The target is a YCII-related domain-containing protein from Cyanophyceae: MPWFVKIEEGKVDKPTFDQYVPAHKAYIQDLIAKGHKARTGYWAEQRGGMLLFEAASKEEAEAIVADDPLVKHGCVNYQLYEWRIVME

The starting binder is a nanobody, numbered sequentially along its chain: DVQLVESGGGLVQPGGSLRLSCVASGFTFSSYEMGWVRQAPGKGLEWVSEIFTNGRTYYADSVKGRFAISRDNAKNTLYLQMNRLKPEDTAVYYCARGEGYDPEYDYAGQGTQVTVSS

Predicted complex (target, then binder):
């Protein structure tokens, strides 16, 4: 399956962000259980992070990222890219 | 064996200053975001400030312009300079290591008491 990457930047203060962390964790666990091979992390240098995952199409990838509780509740801005692996 | 040991708290008059220190061990200090949280009597934890590995800082609105977070990676030490202290700054201050969703509470020290009172 094609790979996708969501690059995230935080929009809200830490207490507001933390309110949705449990829902976000459950969302990531569900993506893993469904075979999307999701990996998530945050930057050491600044607020923000990345979600890396597989999806069958760009349309599915867009639906996946729109369903993220952090996106649904306005906690992050993001950009979504199809990631084409050149070397491994 | 992550350890964070806070110090520098005390009793101070309103308008005064204190500098808190946090000595870290058991991990590569320079590789982690670090921060300060506080807990006032009878209240929950309140995030105060954080500093990232490249020196970028963030502050809660209640302390902006009065508090300054810094780090000395050579000494494995995090600092919080607190100026123009107010009675509402009275709390136990905890040093914390950043690890994404839950890191600040799993790797916090025992805290240092700051009391601002006339």
């Amino acid at each position: 399956m094609p790979w996708f990457v969501k690059i995230e930047e935080g929009k809200v203060d830490k207490p507001t962000f933390d309110q949705y962390v449990p829902a976000h964790k459950a969302y990531i666990q569900d993506l893993i259980a469904k075979g999307h091979k999701a990996r998530t992390g945050y930057w050491a240098e600044q607020r923000g992070g990345m979600l890396l995952f597989e999806a069958a199409s760009k349309e599915e990838a867009e639906a996946i990222v729109a369903d993220d509780p952090l996106v649904k509740h306005g906690c992050v801005n993001y950009q979504l890219y199809e990631w084409r692996i050149v070397m491994e | 064996d992550v350890q964070l040991v806070e110090s520098g708290g005390g009793l101070v008059q309103p308008g005064g200053s204190l500098r808190l220190s946090c000595v870290a061990s058991g991990f590569t200090f320079s590789s982690y975001e670090m921060g300060w949280v506080r807990q006032a009597p009878g209240k929950g934890l309140e995030w105060v400030s954080e500093i990232f590995t490249n020196g970028r800082t963030y502050y809660a609105d209640s302390v902006k312009g009065r508090f300054a977070i810094s780090r000395d990676n050579a000494k494995n030490t995090l600092y919080l300079q607190m100026n123009r202290l107010k009675p509402e700054d009275t709390a136990v201050y905890y040093c914390a290591r950043g690890e994404g969703y839950d890191p600040e509470y799993d790797y916090a020290g025992q805290g240092t008491q700051v009391t601002v009172s006339s």

All structures and binding outcomes here are computed predictions, not measurements.

Should we expect T53F+G100L to boost binding? No, expect a steep decline from the starting design, which remains the parent, the design each new variant is built on. Binder Thr53 nestles against target Ala44 and hydrogen-bonds to its backbone, while the backbone of binder Gly100 bonds to target Tyr42. The variant cannot be placed reliably on the target. Added bulk may disturb these close approaches, but neither mutation can be singled out.

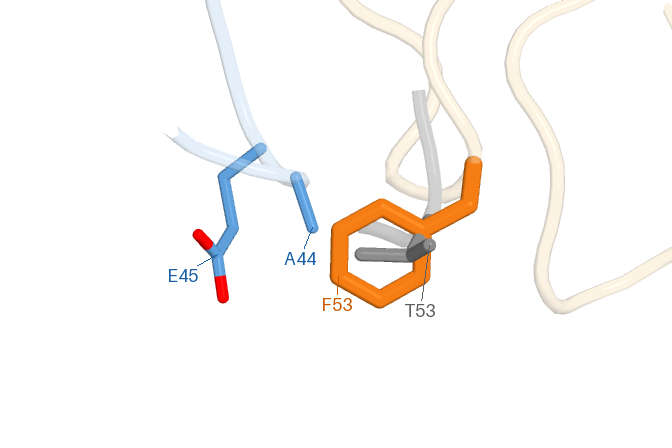
T53F beside target Ala44 and Glu45, with the old side chain gray, the new one orange and target residues blue. Only one of the repeated predictions is pictured each time, with dashes for its possible hydrogen bonds; some don't hold up in repeat predictions, and the text doesn't count them.

With F52D, is binding tightened or loosened? Greatly loosened, the prediction says, so the parent stays. Binder Phe52 lies across the target loop from Ala44 to Arg47, and with aspartate no dependable complex emerges. A small, charged side chain probably cannot replace the ring's broad surface.

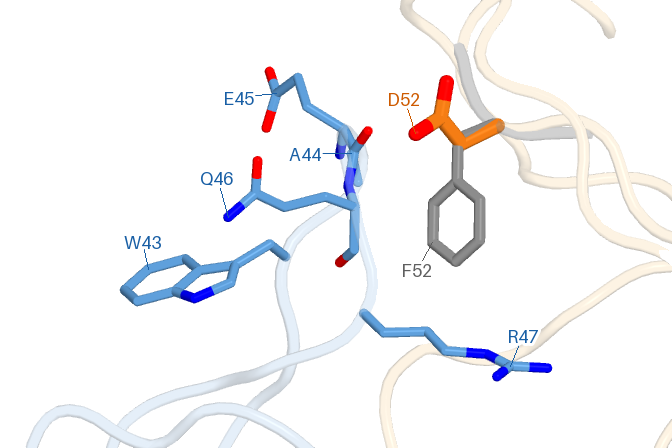
F52D laid onto the parent's pose, beside target Trp43 through Arg47.

Is Y101F+D102E expected to enhance affinity or reduce it? It is expected to do neither, and is not kept. Binder Tyr101 rests on target Val21 and His24, whereas phenylalanine meets target Gly41. Binder Asp102 only grazes target Lys25, but the longer glutamate forms a salt bridge with it. The changes may cancel, or each may matter little.

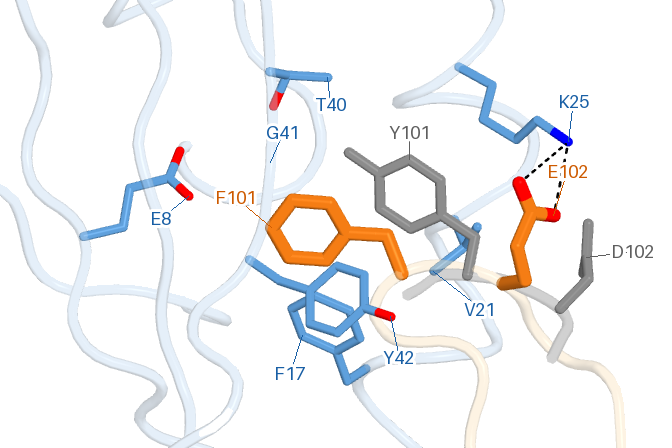
Y101F+D102E among target residues including Val21, Lys25 and Gly41.

Does Y58F improve binding, or is it a liability? It is a predicted liability, and is dropped. Binder Tyr58 leans on target Arg47, and without its hydroxyl the binder's placement becomes uncertain. The hydroxyl seems to matter, though the parent's contacts do not show why.

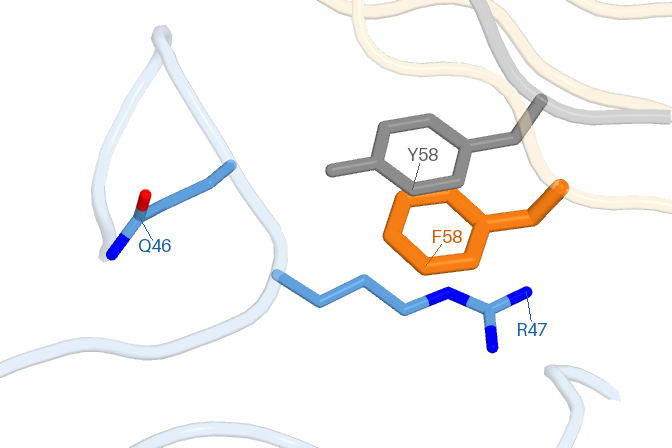
Y58F near target Gln46 and Arg47.

Does the E50D+G100Y variant bind more tightly than the parent? Yes, it is predicted to, and it becomes the new parent. Binder Asp50 keeps the salt bridge that glutamate makes with target Arg47. Where binder Gly100 offers only a backbone hydrogen bond, tyrosine fits against target Phe17, Tyr42, Arg47 and Gly48. Binder Tyr58 and Asp102 also gain hydrogen bonds, to target Arg47 and Lys14 respectively. Burying a large ring is a plausible benefit, although this variant cannot separate the two mutations.

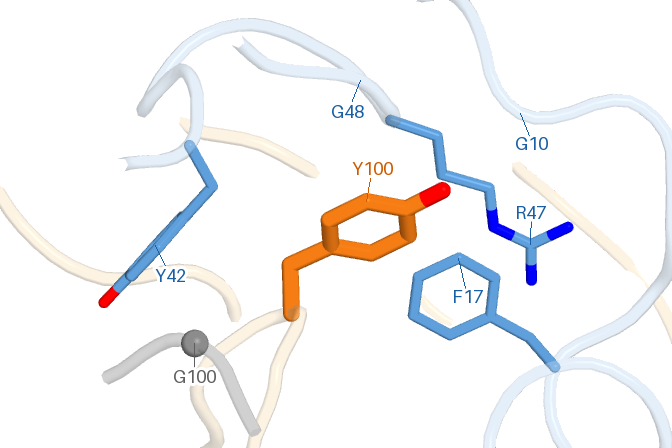
G100Y with target Phe17, Tyr42, Arg47 and Gly48.

Should we expect a boost from F52Q+T53N? No, expect a decline, leaving the parent in place. Binder Phe52 covers target Glu45, Gln46 and Arg47, while glutamine engages only Arg47. Binder Asn53 hydrogen-bonds to the target backbone at Ala44 and Arg47, but lacks threonine's backbone-to-backbone bond. The binder shifts, and although salt bridges form elsewhere, the new polar contacts apparently do not repay the lost fit.

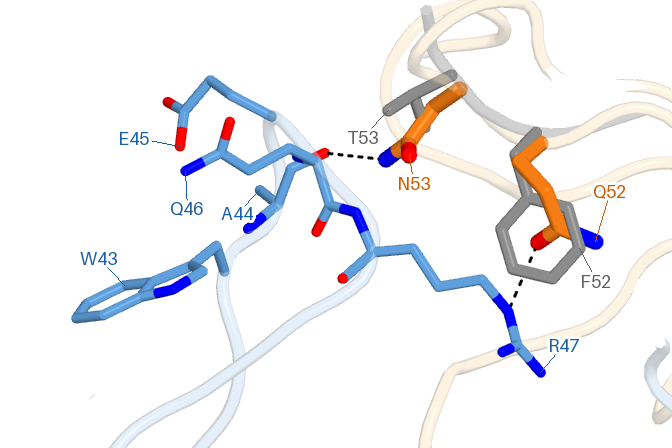
F52Q+T53N beside target Trp43 through Arg47, with the parent laid onto the new pose.

With F52L+E99M, does binding tighten or loosen? It loosens in the model, and neither mutation is kept. Binder Met99 sits against target Tyr42, as glutamate does. Binder Leu52 retains only target Arg47 of phenylalanine's three partners, and binder Thr53 loses its backbone pairing with target Ala44. This suggests that being hydrophobic is not enough at position 52, though E99M may share the blame.

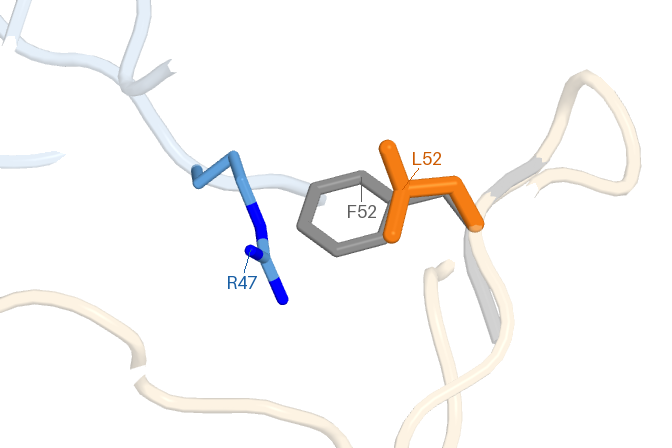
F52L beside target Arg47, with the parent laid onto the new pose.

Is T53M+E99V likely to be affinity-enhancing or affinity-reducing? It is expected to be reducing, so the parent stands. Binder Met53 still touches target Ala44 but loses threonine's hydrogen bonds there. Binder Val99 trades glutamate's contact with target Tyr42 for a backbone bond to target Lys14, while binder Asp102 loses its own bond to that lysine. Either mutation could account for the decline.

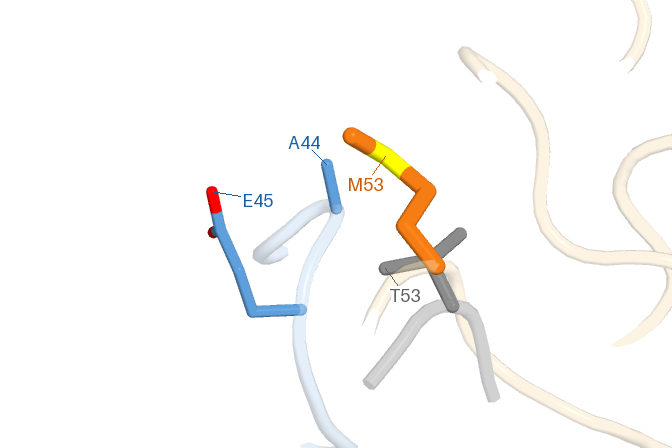
T53M next to target Ala44 and Glu45.

Is Y100G+Y101D an improvement or a liability? A liability, as computed, and it is discarded. Binder Tyr100 and Tyr101 both press against target Phe17 and Tyr42, and Tyr101 also meets target His24 and hydrogen-bonds to target Glu8. Glycine and aspartate merely brush Tyr42. This aromatic patch seems to reward large rings, and a new salt bridge from binder Asp102 to target Lys25 does not make up the loss.

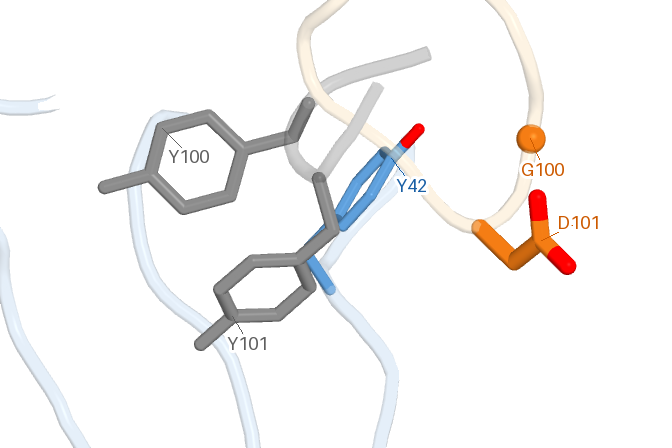
Y100G+Y101D near target Tyr42, with the parent laid onto the new pose.

Does the F52Q+P103K variant hold the target more tightly than the parent? No, less tightly by prediction, so it is set aside. Binder Gln52 only skims target Gly10 and Arg47 instead of covering the loop. Binder Pro103 rests on target Asp18 and Val21, while lysine finds no lasting partner. The binder moves, and its Thr53 loses its hydrogen bonds to target Ala44. Lost packing at either site could be responsible.

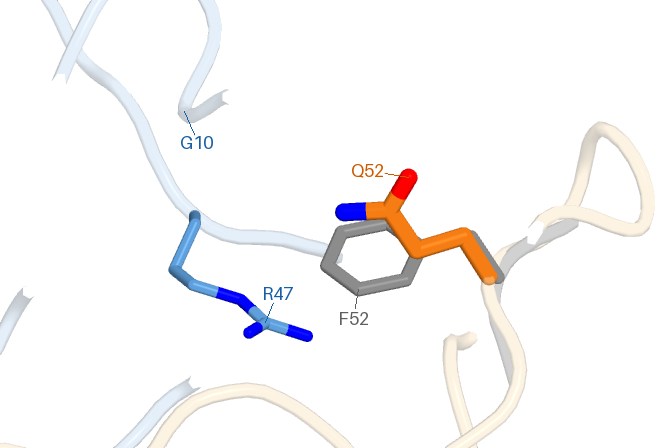
F52Q with target Gly10 and Arg47, the parent laid onto the new pose.

Should we expect S31R+N54S to boost binding? Yes, a boost is predicted, and both mutations pass into the new parent. Binder Ser31 has no consistent target partner, and arginine only just reaches target Ala44. Binder Ser54, like asparagine, touches target Glu45 and hydrogen-bonds to its backbone. These contacts do not explain the gain.

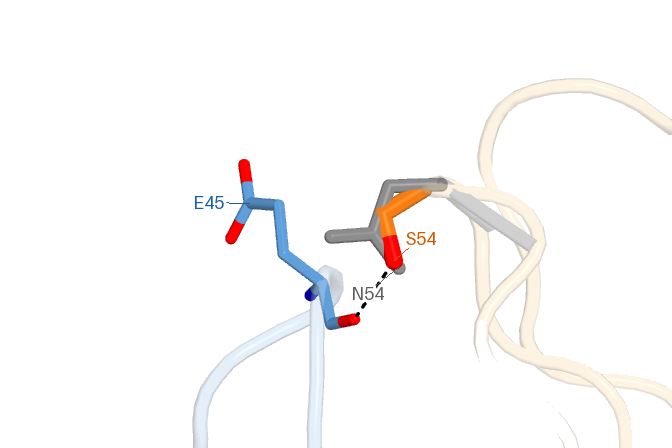
N54S beside target Glu45.

With D50E, is binding tightened or loosened? Tightened, by the look of the model, so the parent takes back its original glutamate. In the preceding design, binder Asp50 makes only glancing contact with target Lys14 and Arg47. Glutamate restores the salt bridge to Arg47, probably through its extra reach. Binder Tyr100 gains a hydrogen bond to the target backbone at Gly48, while binder Tyr58 loses one at Arg47. In hindsight, G100Y is the likelier source of the gain from E50D+G100Y, although the background has since changed.

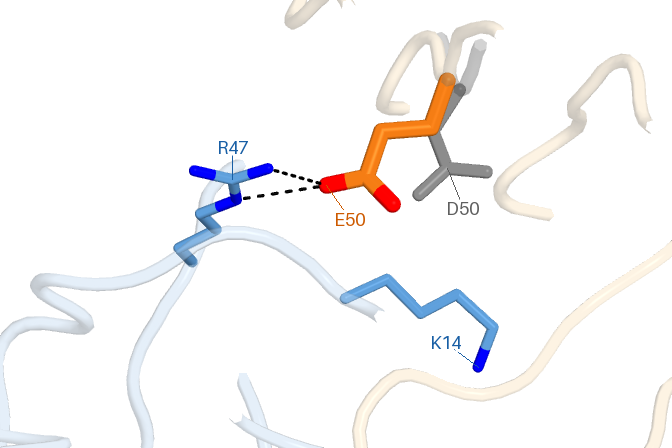
D50E with target Lys14 and Arg47.

Is F52Y expected to raise affinity or lower it? It is expected to lower it, so phenylalanine stays. Binder Tyr52 keeps the same loop contacts and adds target Ala44. Elsewhere, binder Trp47 and Arg56 lose their packing against target Asp13 and Gln46 respectively, and binder Tyr100 loses its bond to target Gly48. Accommodating the hydroxyl may unsettle the wider interface.

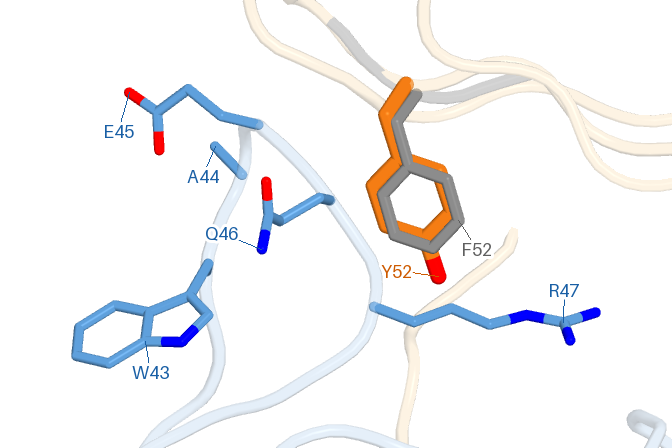
F52Y along target Trp43 through Arg47.

Does Y58W+Y59F help binding, or is it a liability? It is modelled as a liability, and the parent is retained. Binder position 58 still lies against target Arg47, and position 59 still grazes target Asp13, so the contacts leave the decline unexplained.

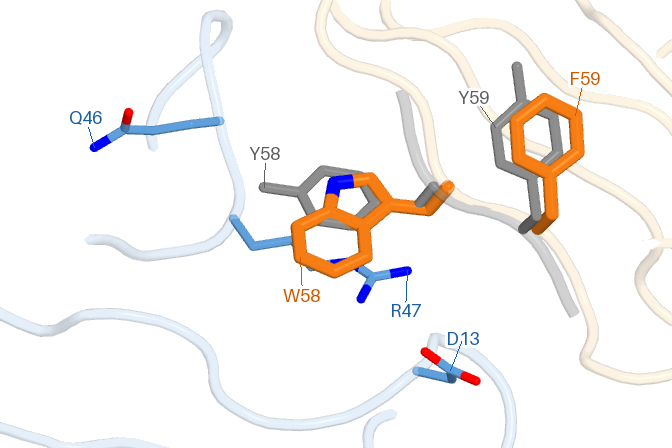
Y58W+Y59F near target Asp13, Gln46 and Arg47.

Does the Y58M variant bind more tightly than the parent? No, it is predicted to bind far less tightly, and is rejected. Binder Tyr58 lies against target Arg47, whereas methionine makes only faint contact with target Val12, Asp13 and Arg47. Binder Arg56, Tyr100 and Tyr101 lose contacts too. A flat ring probably supports the arginine better than a flexible chain, and the Y58F result suggests that tyrosine's hydroxyl also contributes.

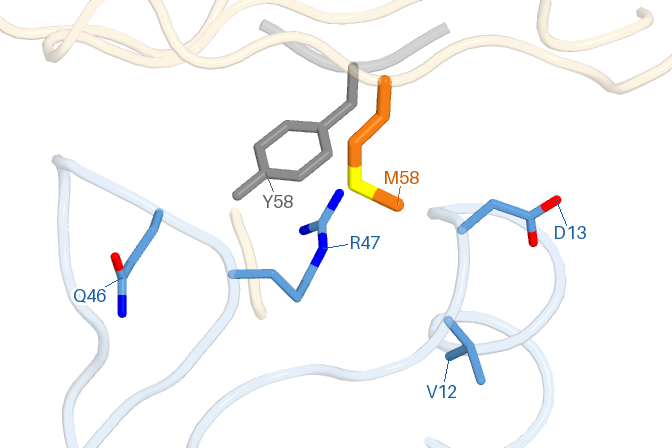
Y58M with target Val12, Asp13, Gln46 and Arg47.

Should we expect D102R to strengthen binding? No, expect a decline, so aspartate stays. Binder position 102 keeps its backbone hydrogen bond to target Lys14, and no lost contact explains the result. Positive charge may be unwelcome near target Lys14 and Lys25, which would fit the earlier tolerance of glutamate here.

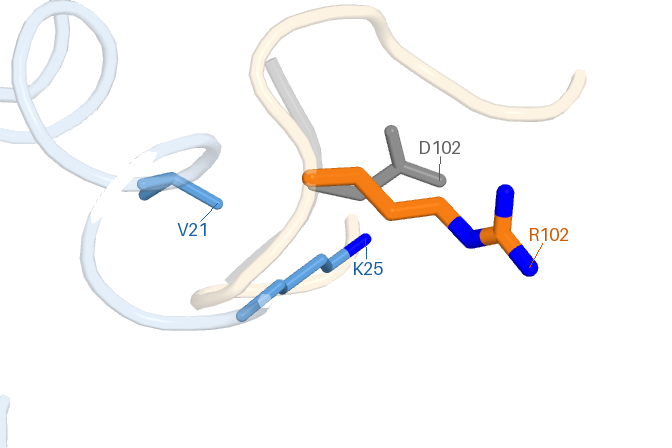
D102R near target Val21 and Lys25.

The best design overall carries S31R+N54S+G100Y. It is predicted to bind far better than the starting design, although its modelled interface is only moderately confident.

Its sequence is: DVQLVESGGGLVQPGGSLRLSCVASGFTFSRYEMGWVRQAPGKGLEWVSEIFTSGRTYYADSVKGRFAISRDNAKNTLYLQMNRLKPEDTAVYYCARGEYYDPEYDYAGQGTQVTVSS

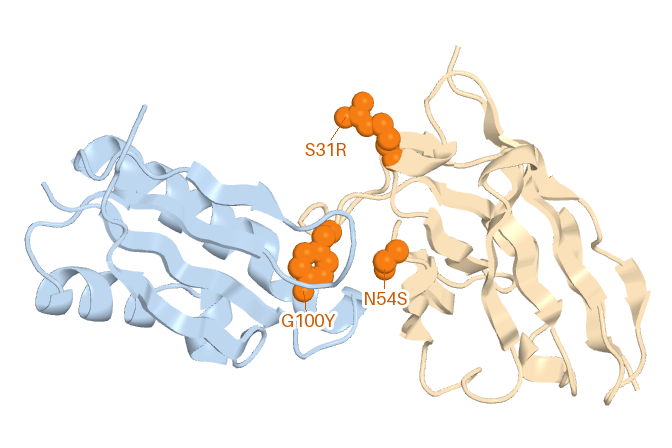
The final complex, with the target pale blue, the binder pale orange and the side chains of S31R+N54S+G100Y as orange spheres.

The predictions favor a binder that grips two parts of this target. At the target's Ala44 to Arg47 loop, they favor binder Glu50 for an acid long enough to reach Arg47, Phe52 and Tyr58 for aromatic packing, and small polar side chains, Thr53 and Ser54, for hydrogen bonds to the backbone. Ser54 is supported only jointly with binder Arg31. At the patch around target Phe17 and Tyr42, they favor rings at binder positions 100 and 101, followed by an acidic residue at 102. Binder Glu99 and Pro103 add packing, though neither is tested alone.

They argue against replacing binder Phe52 or Tyr58, even with similar rings, against stripping the rings from positions 100 and 101, and against arginine at 102. Larger residues at 53 also look risky, though they appear only in paired mutations. Throughout, a new salt bridge is no assurance of better predicted binding when existing packing or backbone hydrogen bonds are given up.